# Designing a minibinder against a DUF1492 protein

The target was a DUF1492 domain-containing protein from unclassified Caudoviricetes.

Target sequence: MDTREYLNQIQRYDKIRRNKLEELEYLESLAQGIKSFSYDSERVQTSGPCDKIGETVAKIVDLKNDIIETTNKCLEVRIEVTKTIDSVTNSVFYDILFKRYAEGKSLDVIADEVGYSYQRTKELHLSAIAAVKKIKGFES

Starting minibinder: QIAKVLEAAEKFRAKLMAYFRERRRRRRRNNKKYLNKDDDDDDEAKIKYYMKWFEEQFRIFLRLAR

Here is the predicted structure of the unmutated complex.
């Protein structure tokens, strides 16, 4: 496994979770809109909004189960990757890795917070990645 | 559905509390080598960050139970 891919797992799963929560919000809004339209309609109809409401509700139930699983995966990944970051003994490396990969900050924000130049922070970040590579035994 | 969500939330909460307890112990052991007050304050900020993150995830579980 690539060292950066390993470290990026926290943010990757967080993004997947956020995307699914956005989809849930959309589906819940869609279901509410269908119900409102059905109550306001005076059309004579043998099929229509009730079938669509049922389909949408089924999707909502499935997505909620998926979000539960994804949220638990987010916790598992965060615990695993953070344990690896915690094992880095150099405190500057640890701080940069945590801010970059657990908190999701950009290197320019990190540089301001740790008090180094942007270029020096980039160098320290690369060295910190190399420390993780050695700890985990990754080939790249 | 609601029962499944409540069970998942309880398991999540238990993992979170165990992780925080263990992390505080590990960070305290490591920090005794530094003796730097700023490093201790930074570790406390990271603990606060993780507590806020975990509280947000718990609110997600509560929303899903509705």
């Amino acid at each position: 496994m690539d060292t950066r891919e390993y470290l990026n797992q926290i943010q990757r799963y967080d993004k997947i979770r956020r995307n699914k929560l956005e989809e849930l919000e959309y589906l819940e809004s869609l279901a509410q809109g269908i119900k409102s339209f059905s109550y306001d309609s005076e059309r004579v109809q043998t099929s229509g909004p009730c079938d669509k409401i049922g389909e949408t509700v089924a999707k909502i139930v499935d997505l909620k189960n998926d979000i539960i699983e994804t949220t638990n995966k987010c916790l598992e990944v965060r615990i695993e990757v953070t344990k690896t970051i915690d094992s880095v003994t150099n405190s500057v490396f640890y701080d940069i890795l945590f801010k970059r990969y657990a908190e999701g900050k950009s290197l320019d924000v990190i540089a301001d917070e740790v008090g180094y130049s942007y270029q020096r922070t980039k160098e320290l970040h690369l060295s910190a990645i190399a420390a993780v590579k050695k700890i985990k035994g990754f080939e790249s | 559905q609601i029962a499944k969500v409540l069970e998942a939330a309880e398991k999540f909460r238990a993992k979170l509390m165990a992780y925080f307890r263990e992390r505080r112990r590990r960070r305290r052991r490591n920090n005794k080598k530094y003796l730097n007050k700023d490093d201790d304050d930074d570790d406390e900020a990271k603990i606060k960050y993780y507590m806020k993150w975990f509280e947000e995830q718990f609110r997600i579980f509560l929303r899903l139970a509705r």

All structures and binding effects described here were computed, and none was measured.

## Along the binder's second helix

Round 1 tested D39L, replacing a binder aspartate that had no lasting contact with the target. Predicted binding was essentially unchanged, and the starting design remained the current lead. Leu39 found no stable partner either, which probably explained why exchanging a charge for a hydrophobic group mattered so little.

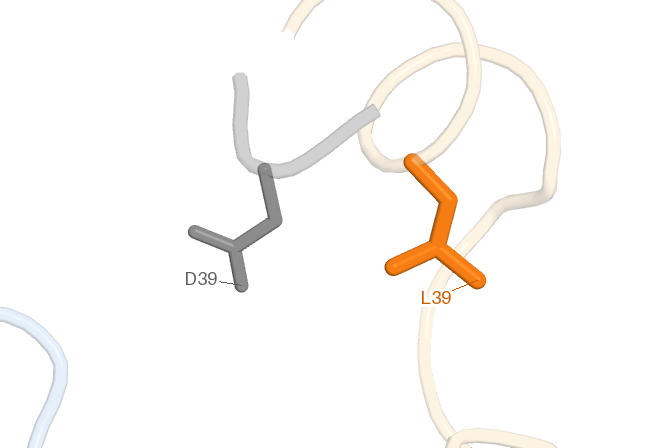
D39L, with the old binder laid onto the new pose, the old side chain gray and the new one orange; target residues, blue in close-ups, are too distant to be drawn here. Each close-up shows one of several predicted models, with close polar atoms joined by dashes; a bond that most other predictions lack is treated as absent in the text.

In round 2, R63Y replaced a binder arginine that formed a salt bridge with target Glu28. Predicted affinity was lower, and the mutation was dropped. Tyr63 could not be placed reliably, so the reason was uncertain, although a neutral aromatic ring may have suited the acidic neighbor less well than a flexible, positive side chain.

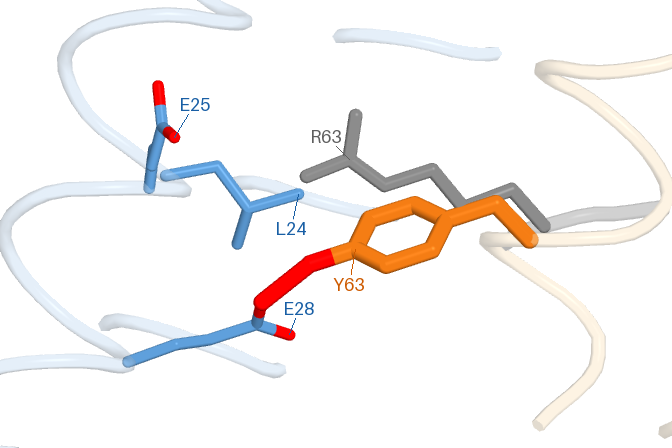
R63Y beside target Leu24, Glu25 and Glu28.

Round 3 made F61T, where the binder's phenylalanine rested against target Ile68 and Thr71. Predicted binding was much weaker. No dependable pose emerged for Thr61, but a small, polar side chain presumably could not cover the surface that the ring had covered.

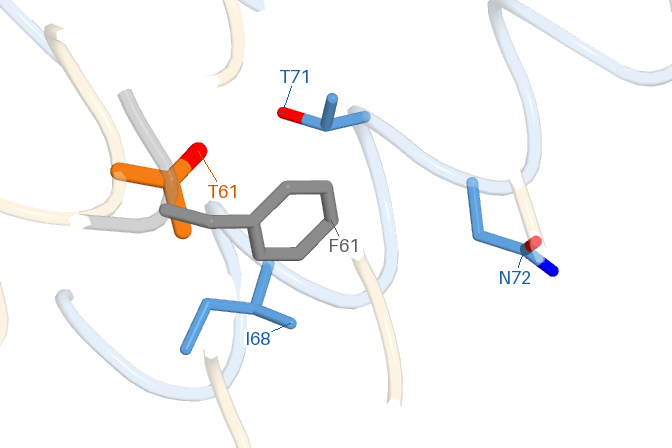
F61T with target Ile68, Thr71 and Asn72.

In round 4, Y50F removed the hydroxyl from binder Tyr50, which lay against target Arg78, Thr82, Phe98 and Ala102 and hydrogen-bonded to Thr82. The mutation was predicted to impair binding. Phe50 kept most of the packing but lost the hydrogen bond and the Ala102 contact, while binder Tyr49 gained a hydrogen bond to target Arg78. The hydroxyl therefore seemed useful, perhaps because it satisfied a polar group that the ring helped to cover.

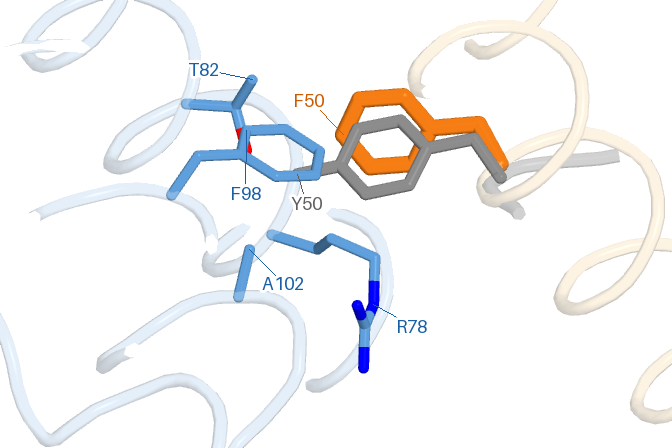
Y50F among target Arg78, Thr82, Phe98 and Ala102.

Round 5 returned to binder Phe61, the partner of target Ile68 and Thr71, with F61L. Predicted binding was reduced. Leu61 touched the same residues, but binder Arg63 lost its salt bridge to target Glu28, and binder Leu64 lost contact with target Lys64. Hydrophobic character alone appeared insufficient; the ring's shape may have helped to seat this end of the helix.

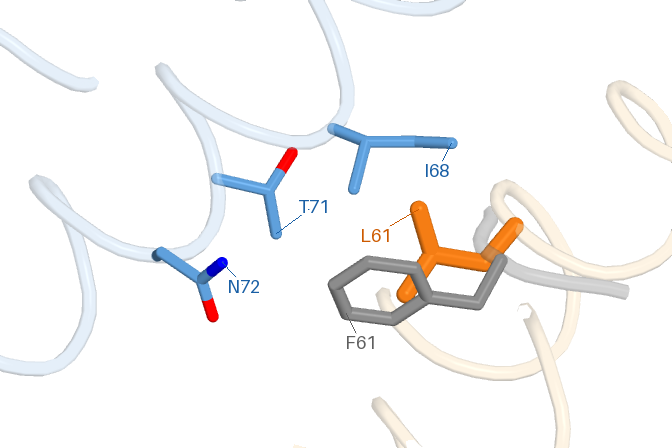
F61L facing target Ile68, Thr71 and Asn72.

Round 6 tried R66M just beyond the helix, where the binder's terminal arginine only grazed target Lys64. Predicted affinity stayed about the same, and the mutation was not kept. Met66 made equally marginal contact, and a salt bridge appeared between binder Glu22 and target Lys83. The terminus was probably too loosely engaged for its side-chain charge to matter.

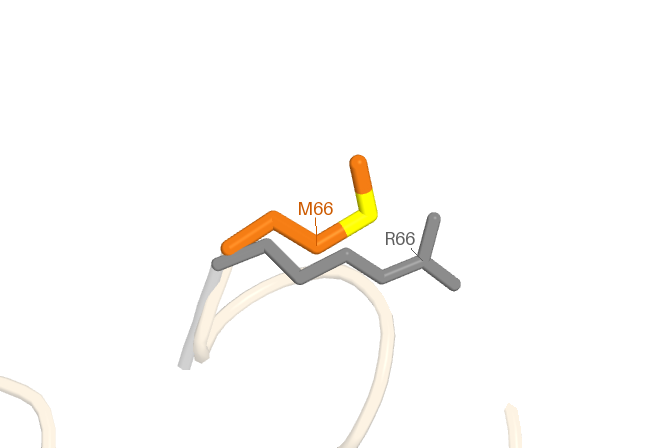
R66M, with no target residue near enough to be drawn.

In round 7, Y49Q replaced a binder tyrosine that contacted target Phe98 and Glu103 and hydrogen-bonded to the backbone of target Ala102. This was expected to hurt binding. Gln49 retained only the Glu103 contact. Glutamine can form hydrogen bonds, but it apparently lacked the reach and broad face that served tyrosine here.

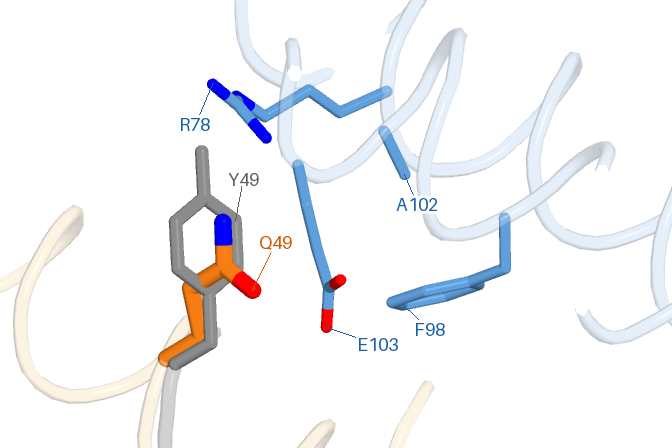
Y49Q near target Arg78, Phe98, Ala102 and Glu103.

Round 8 introduced Q57L at a binder glutamine hydrogen-bonded to target Arg17. Predicted binding was weaker, leaving the starting design as the current lead. Leu57 settled against target Thr71 and gave up Arg17, while binder Phe12 lost its own contact with that threonine. The new packing likely failed to repay the loss of a well-placed polar interaction.

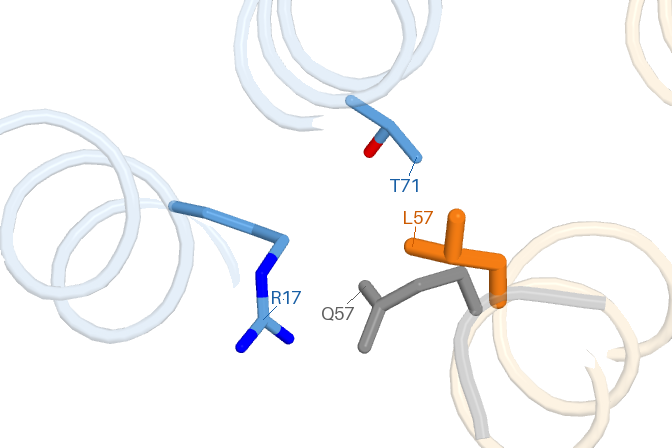
Q57L with target Arg17 and Thr71.

## Where both binder helices meet the target

Round 9 made F12L in the binder's first helix, where phenylalanine touched target Thr71 and Leu75. Predicted binding was stronger, and this design became the current lead. Leu12 kept both contacts and added target Asn72. Among other shifts, binder Gln57 gained packing against target Thr71, and binder Leu64 gained a backbone hydrogen bond to target Lys64. The smaller side chain may have let the helices settle more snugly. Salt bridges from binder Lys46 to target Asp95 and from binder Arg63 to target Glu28 disappeared, suggesting that neither was indispensable.

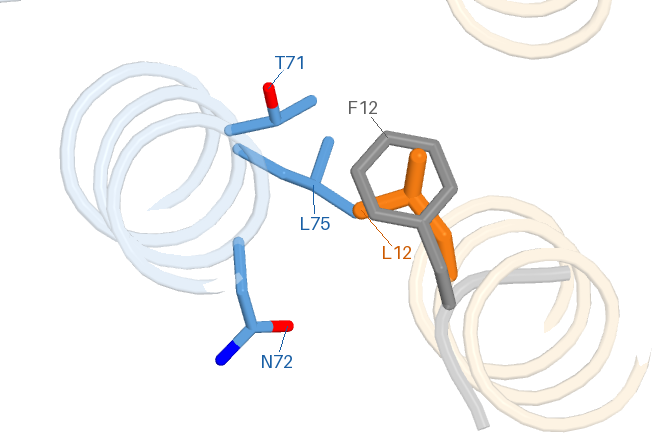
F12L against target Thr71, Asn72 and Leu75.

Round 10 tried F61L on this new background, in which binder Phe61 still met target Ile68 and Thr71. Predicted affinity was again lower. Leu61 now only brushed target Ile68, and binder Leu16 lost contact with target Leu75. The same substitution that suited position 12 apparently left position 61 underfilled.

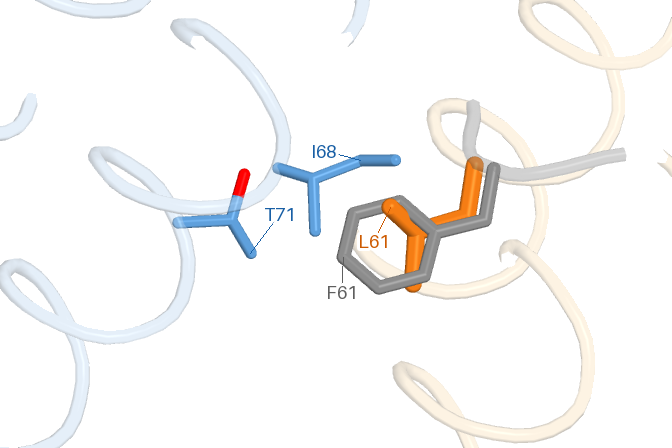
F61L beside target Ile68 and Thr71.

In round 11, Y19N replaced a binder tyrosine that lay across target Ile79, Thr82 and Lys83 and hydrogen-bonded to target Asp86. The change was predicted to impair binding. Asn19 touched only Asp86, the pose shifted, and binder Lys15 lost its salt bridge to target Glu76. The large ring had probably helped to hold the first helix in position.

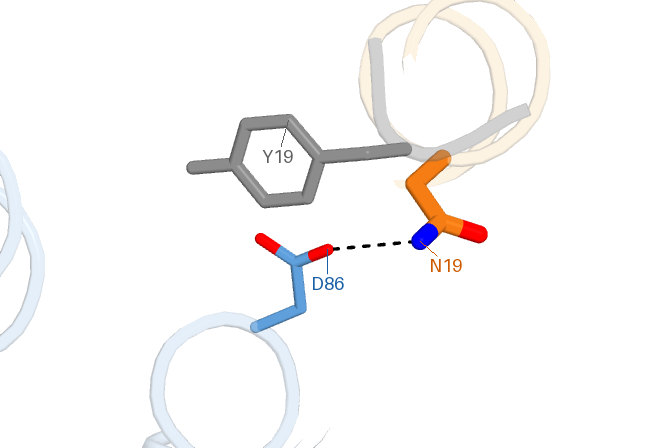
Y19N near target Asp86, with the old binder laid onto the new pose.

Round 12 tested Q57E, at a binder glutamine that now both hydrogen-bonded to target Arg17 and leaned on target Thr71. Predicted binding was sharply reduced. Glu57 formed a salt bridge with Arg17 but lost the Thr71 contact, and binder Leu64 came away from target Ile68. A charge is costly to remove from water, and the salt bridge may not have covered that cost. Taken with Q57L, this suggested a preference for a polar but neutral side chain.

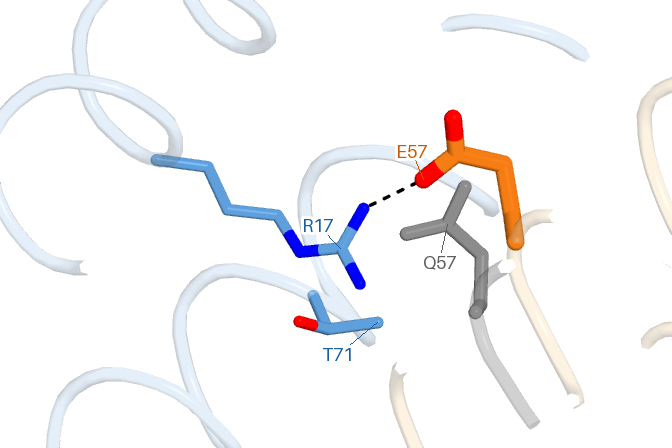
Q57E alongside target Arg17 and Thr71.

In round 13, F61W enlarged the binder ring that faced target Ile68 and Thr71. Predicted affinity was far lower. Trp61 kept both contacts, but packing was lost between binder Leu64 and target Ile68, and between binder Arg23 and target Asp86. The bulkier ring may have displaced its neighbors. With threonine and leucine also disfavored, the site seemed closely matched to phenylalanine in size and shape.

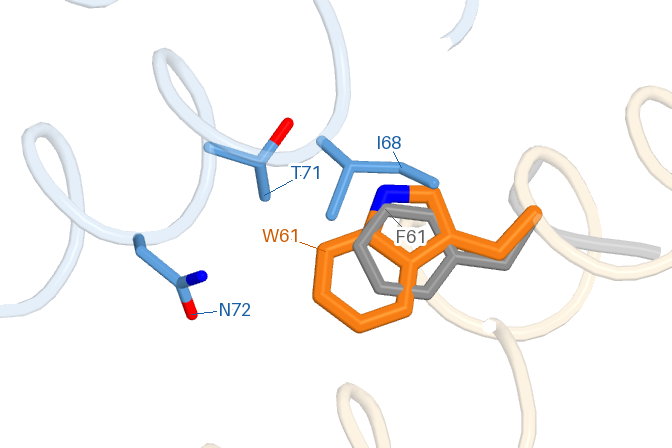
F61W with target Ile68, Thr71 and Asn72.

Round 14 made A9L at a binder alanine with no persistent target contact. Predicted binding improved, and A9L joined F12L in the current lead. Leu9 had no persistent contact either. Elsewhere, binder Lys4 gained a hydrogen bond to target Asn65, and binder Tyr49 gained packing and a hydrogen bond with target Arg78, while binder Tyr19 let go of target Thr82 and Asp86. Direct contacts did not explain the gain; leucine may have adjusted the packing within the binder.

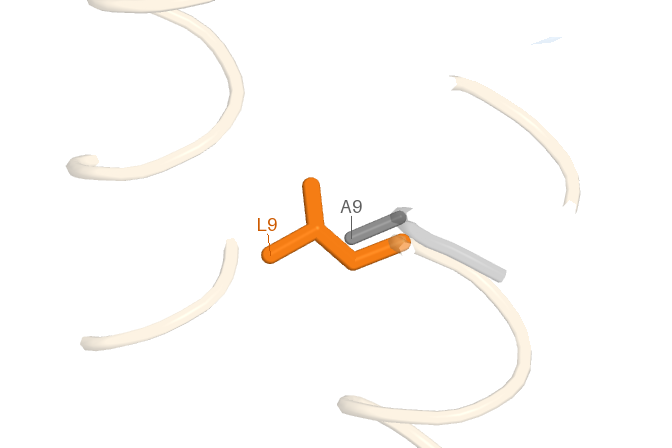
A9L, with no target residue close enough to appear.

In round 15, V5A trimmed a binder valine that only skimmed target Ile68. This was expected to hurt binding badly. Ala5 skimmed the same residue, and binder Lys46 gained contact with target Tyr94, so the interface offered no clear explanation. One possibility was that valine supported the binder's own fold.

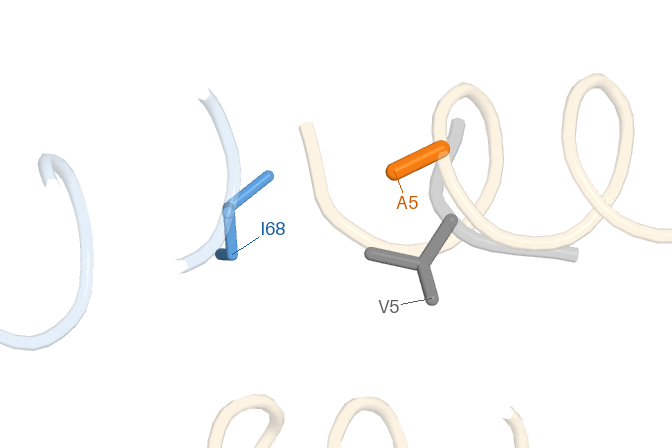
V5A near target Ile68, with the old binder laid onto the new pose.

## Around target Phe98 and Asp86

Round 16 tested Y49V. In the current lead, binder Tyr49 contacted target Arg78, Phe98, Ala102 and Glu103, with hydrogen bonds to Arg78 and the Ala102 backbone. Predicted binding was much weaker with valine. Val49 still touched Phe98 and Glu103 but lost Arg78 and Ala102 entirely. Since neither polar glutamine nor hydrophobic valine had matched tyrosine, the site likely favored its combination of a ring and a far-reaching hydroxyl.

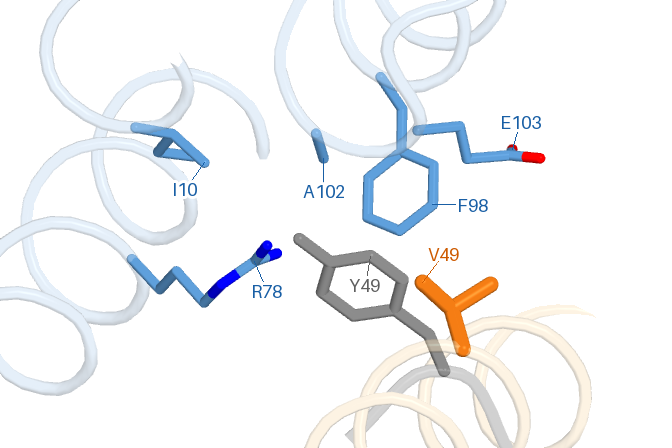
Y49V among target Ile10, Arg78, Phe98, Ala102 and Glu103.

In round 17, A45R replaced a binder alanine that had no stable partner on the target. Predicted affinity was higher, and the mutation was carried forward with F12L and A9L. Arg45 formed salt bridges with target Asp95 and Glu103 and lay against target Phe98. Its length probably let it reach the acidic groups while covering part of the aromatic ring, outweighing any repulsion from nearby target Lys99.

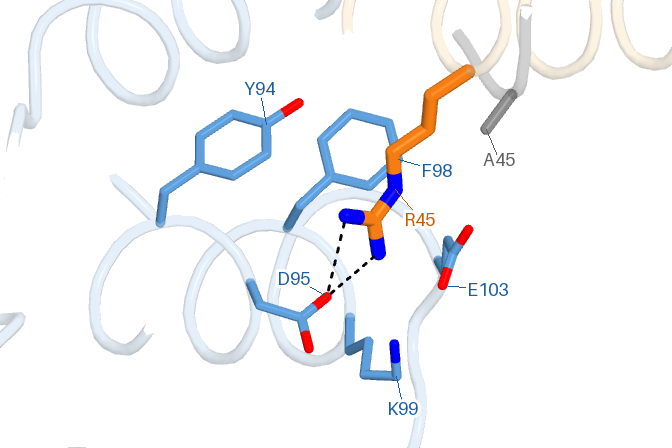
A45R with target Tyr94, Asp95, Phe98, Lys99 and Glu103.

Round 18 made F20Y, adding a hydroxyl to a binder phenylalanine that did not consistently touch the target. Predicted binding was greatly reduced, and the mutation was discarded. Tyr20 made only glancing contact with target Thr82 and Asp86. Farther along the helix, binder Ala8 lost target Ile68 and binder Leu12 lost target Thr71 and Asn72, although binder Val5 gained packing against that isoleucine. The hydroxyl may have been hard to accommodate, nudging the first helix out of position.

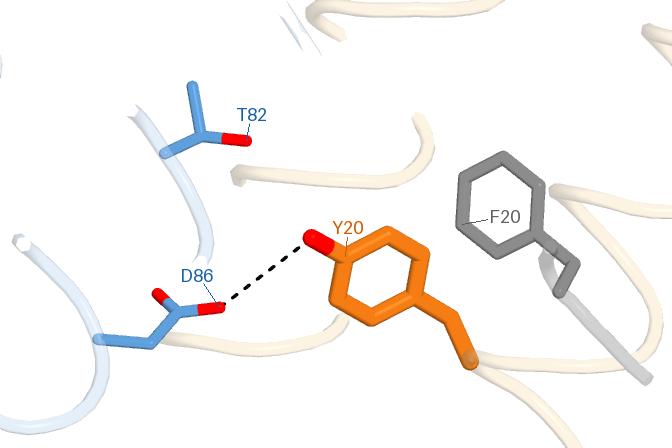
F20Y beside target Thr82 and Asp86.

## The interface as a whole

The best design overall carried A9L, F12L and A45R. Its predicted binding was much stronger than that of the starting design, and its interface was modelled with confidence.

Final minibinder: QIAKVLEALEKLRAKLMAYFRERRRRRRRNNKKYLNKDDDDDDERKIKYYMKWFEEQFRIFLRLAR

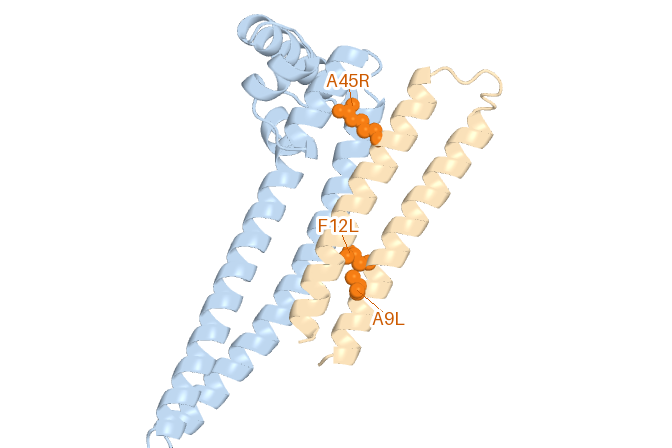
The whole final complex, with the target pale blue, the binder pale orange and the side chains that differ from the start as orange spheres.

The predictions favored well-fitted hydrophobic side chains against target Ile68, Thr71 and Leu75, specifically leucine at binder position 12 and phenylalanine at 61. Binder Trp53 and Leu64 also covered this surface, although neither was varied. Tyrosine was preferred at binder positions 49 and 50, where it combined packing with hydrogen bonds, and at 19, where it lay against target Ile79 and Lys83. Among polar partners, the predictions favored neutral glutamine at binder position 57, facing target Arg17, and arginine at 45, reaching target Asp95 and Glu103. Arginine was also preferred to tyrosine at binder position 63.

The binder changes to avoid, by these predictions, were shrinking or enlarging Phe61, stripping the interface tyrosines of ring or hydroxyl, and making position 57 hydrophobic or acidic. Positions with little target contact also called for care: 39 and 66 tolerated the mutations tried, but predicted binding favored leucine over alanine at 9 and strongly favored keeping Val5 and Phe20.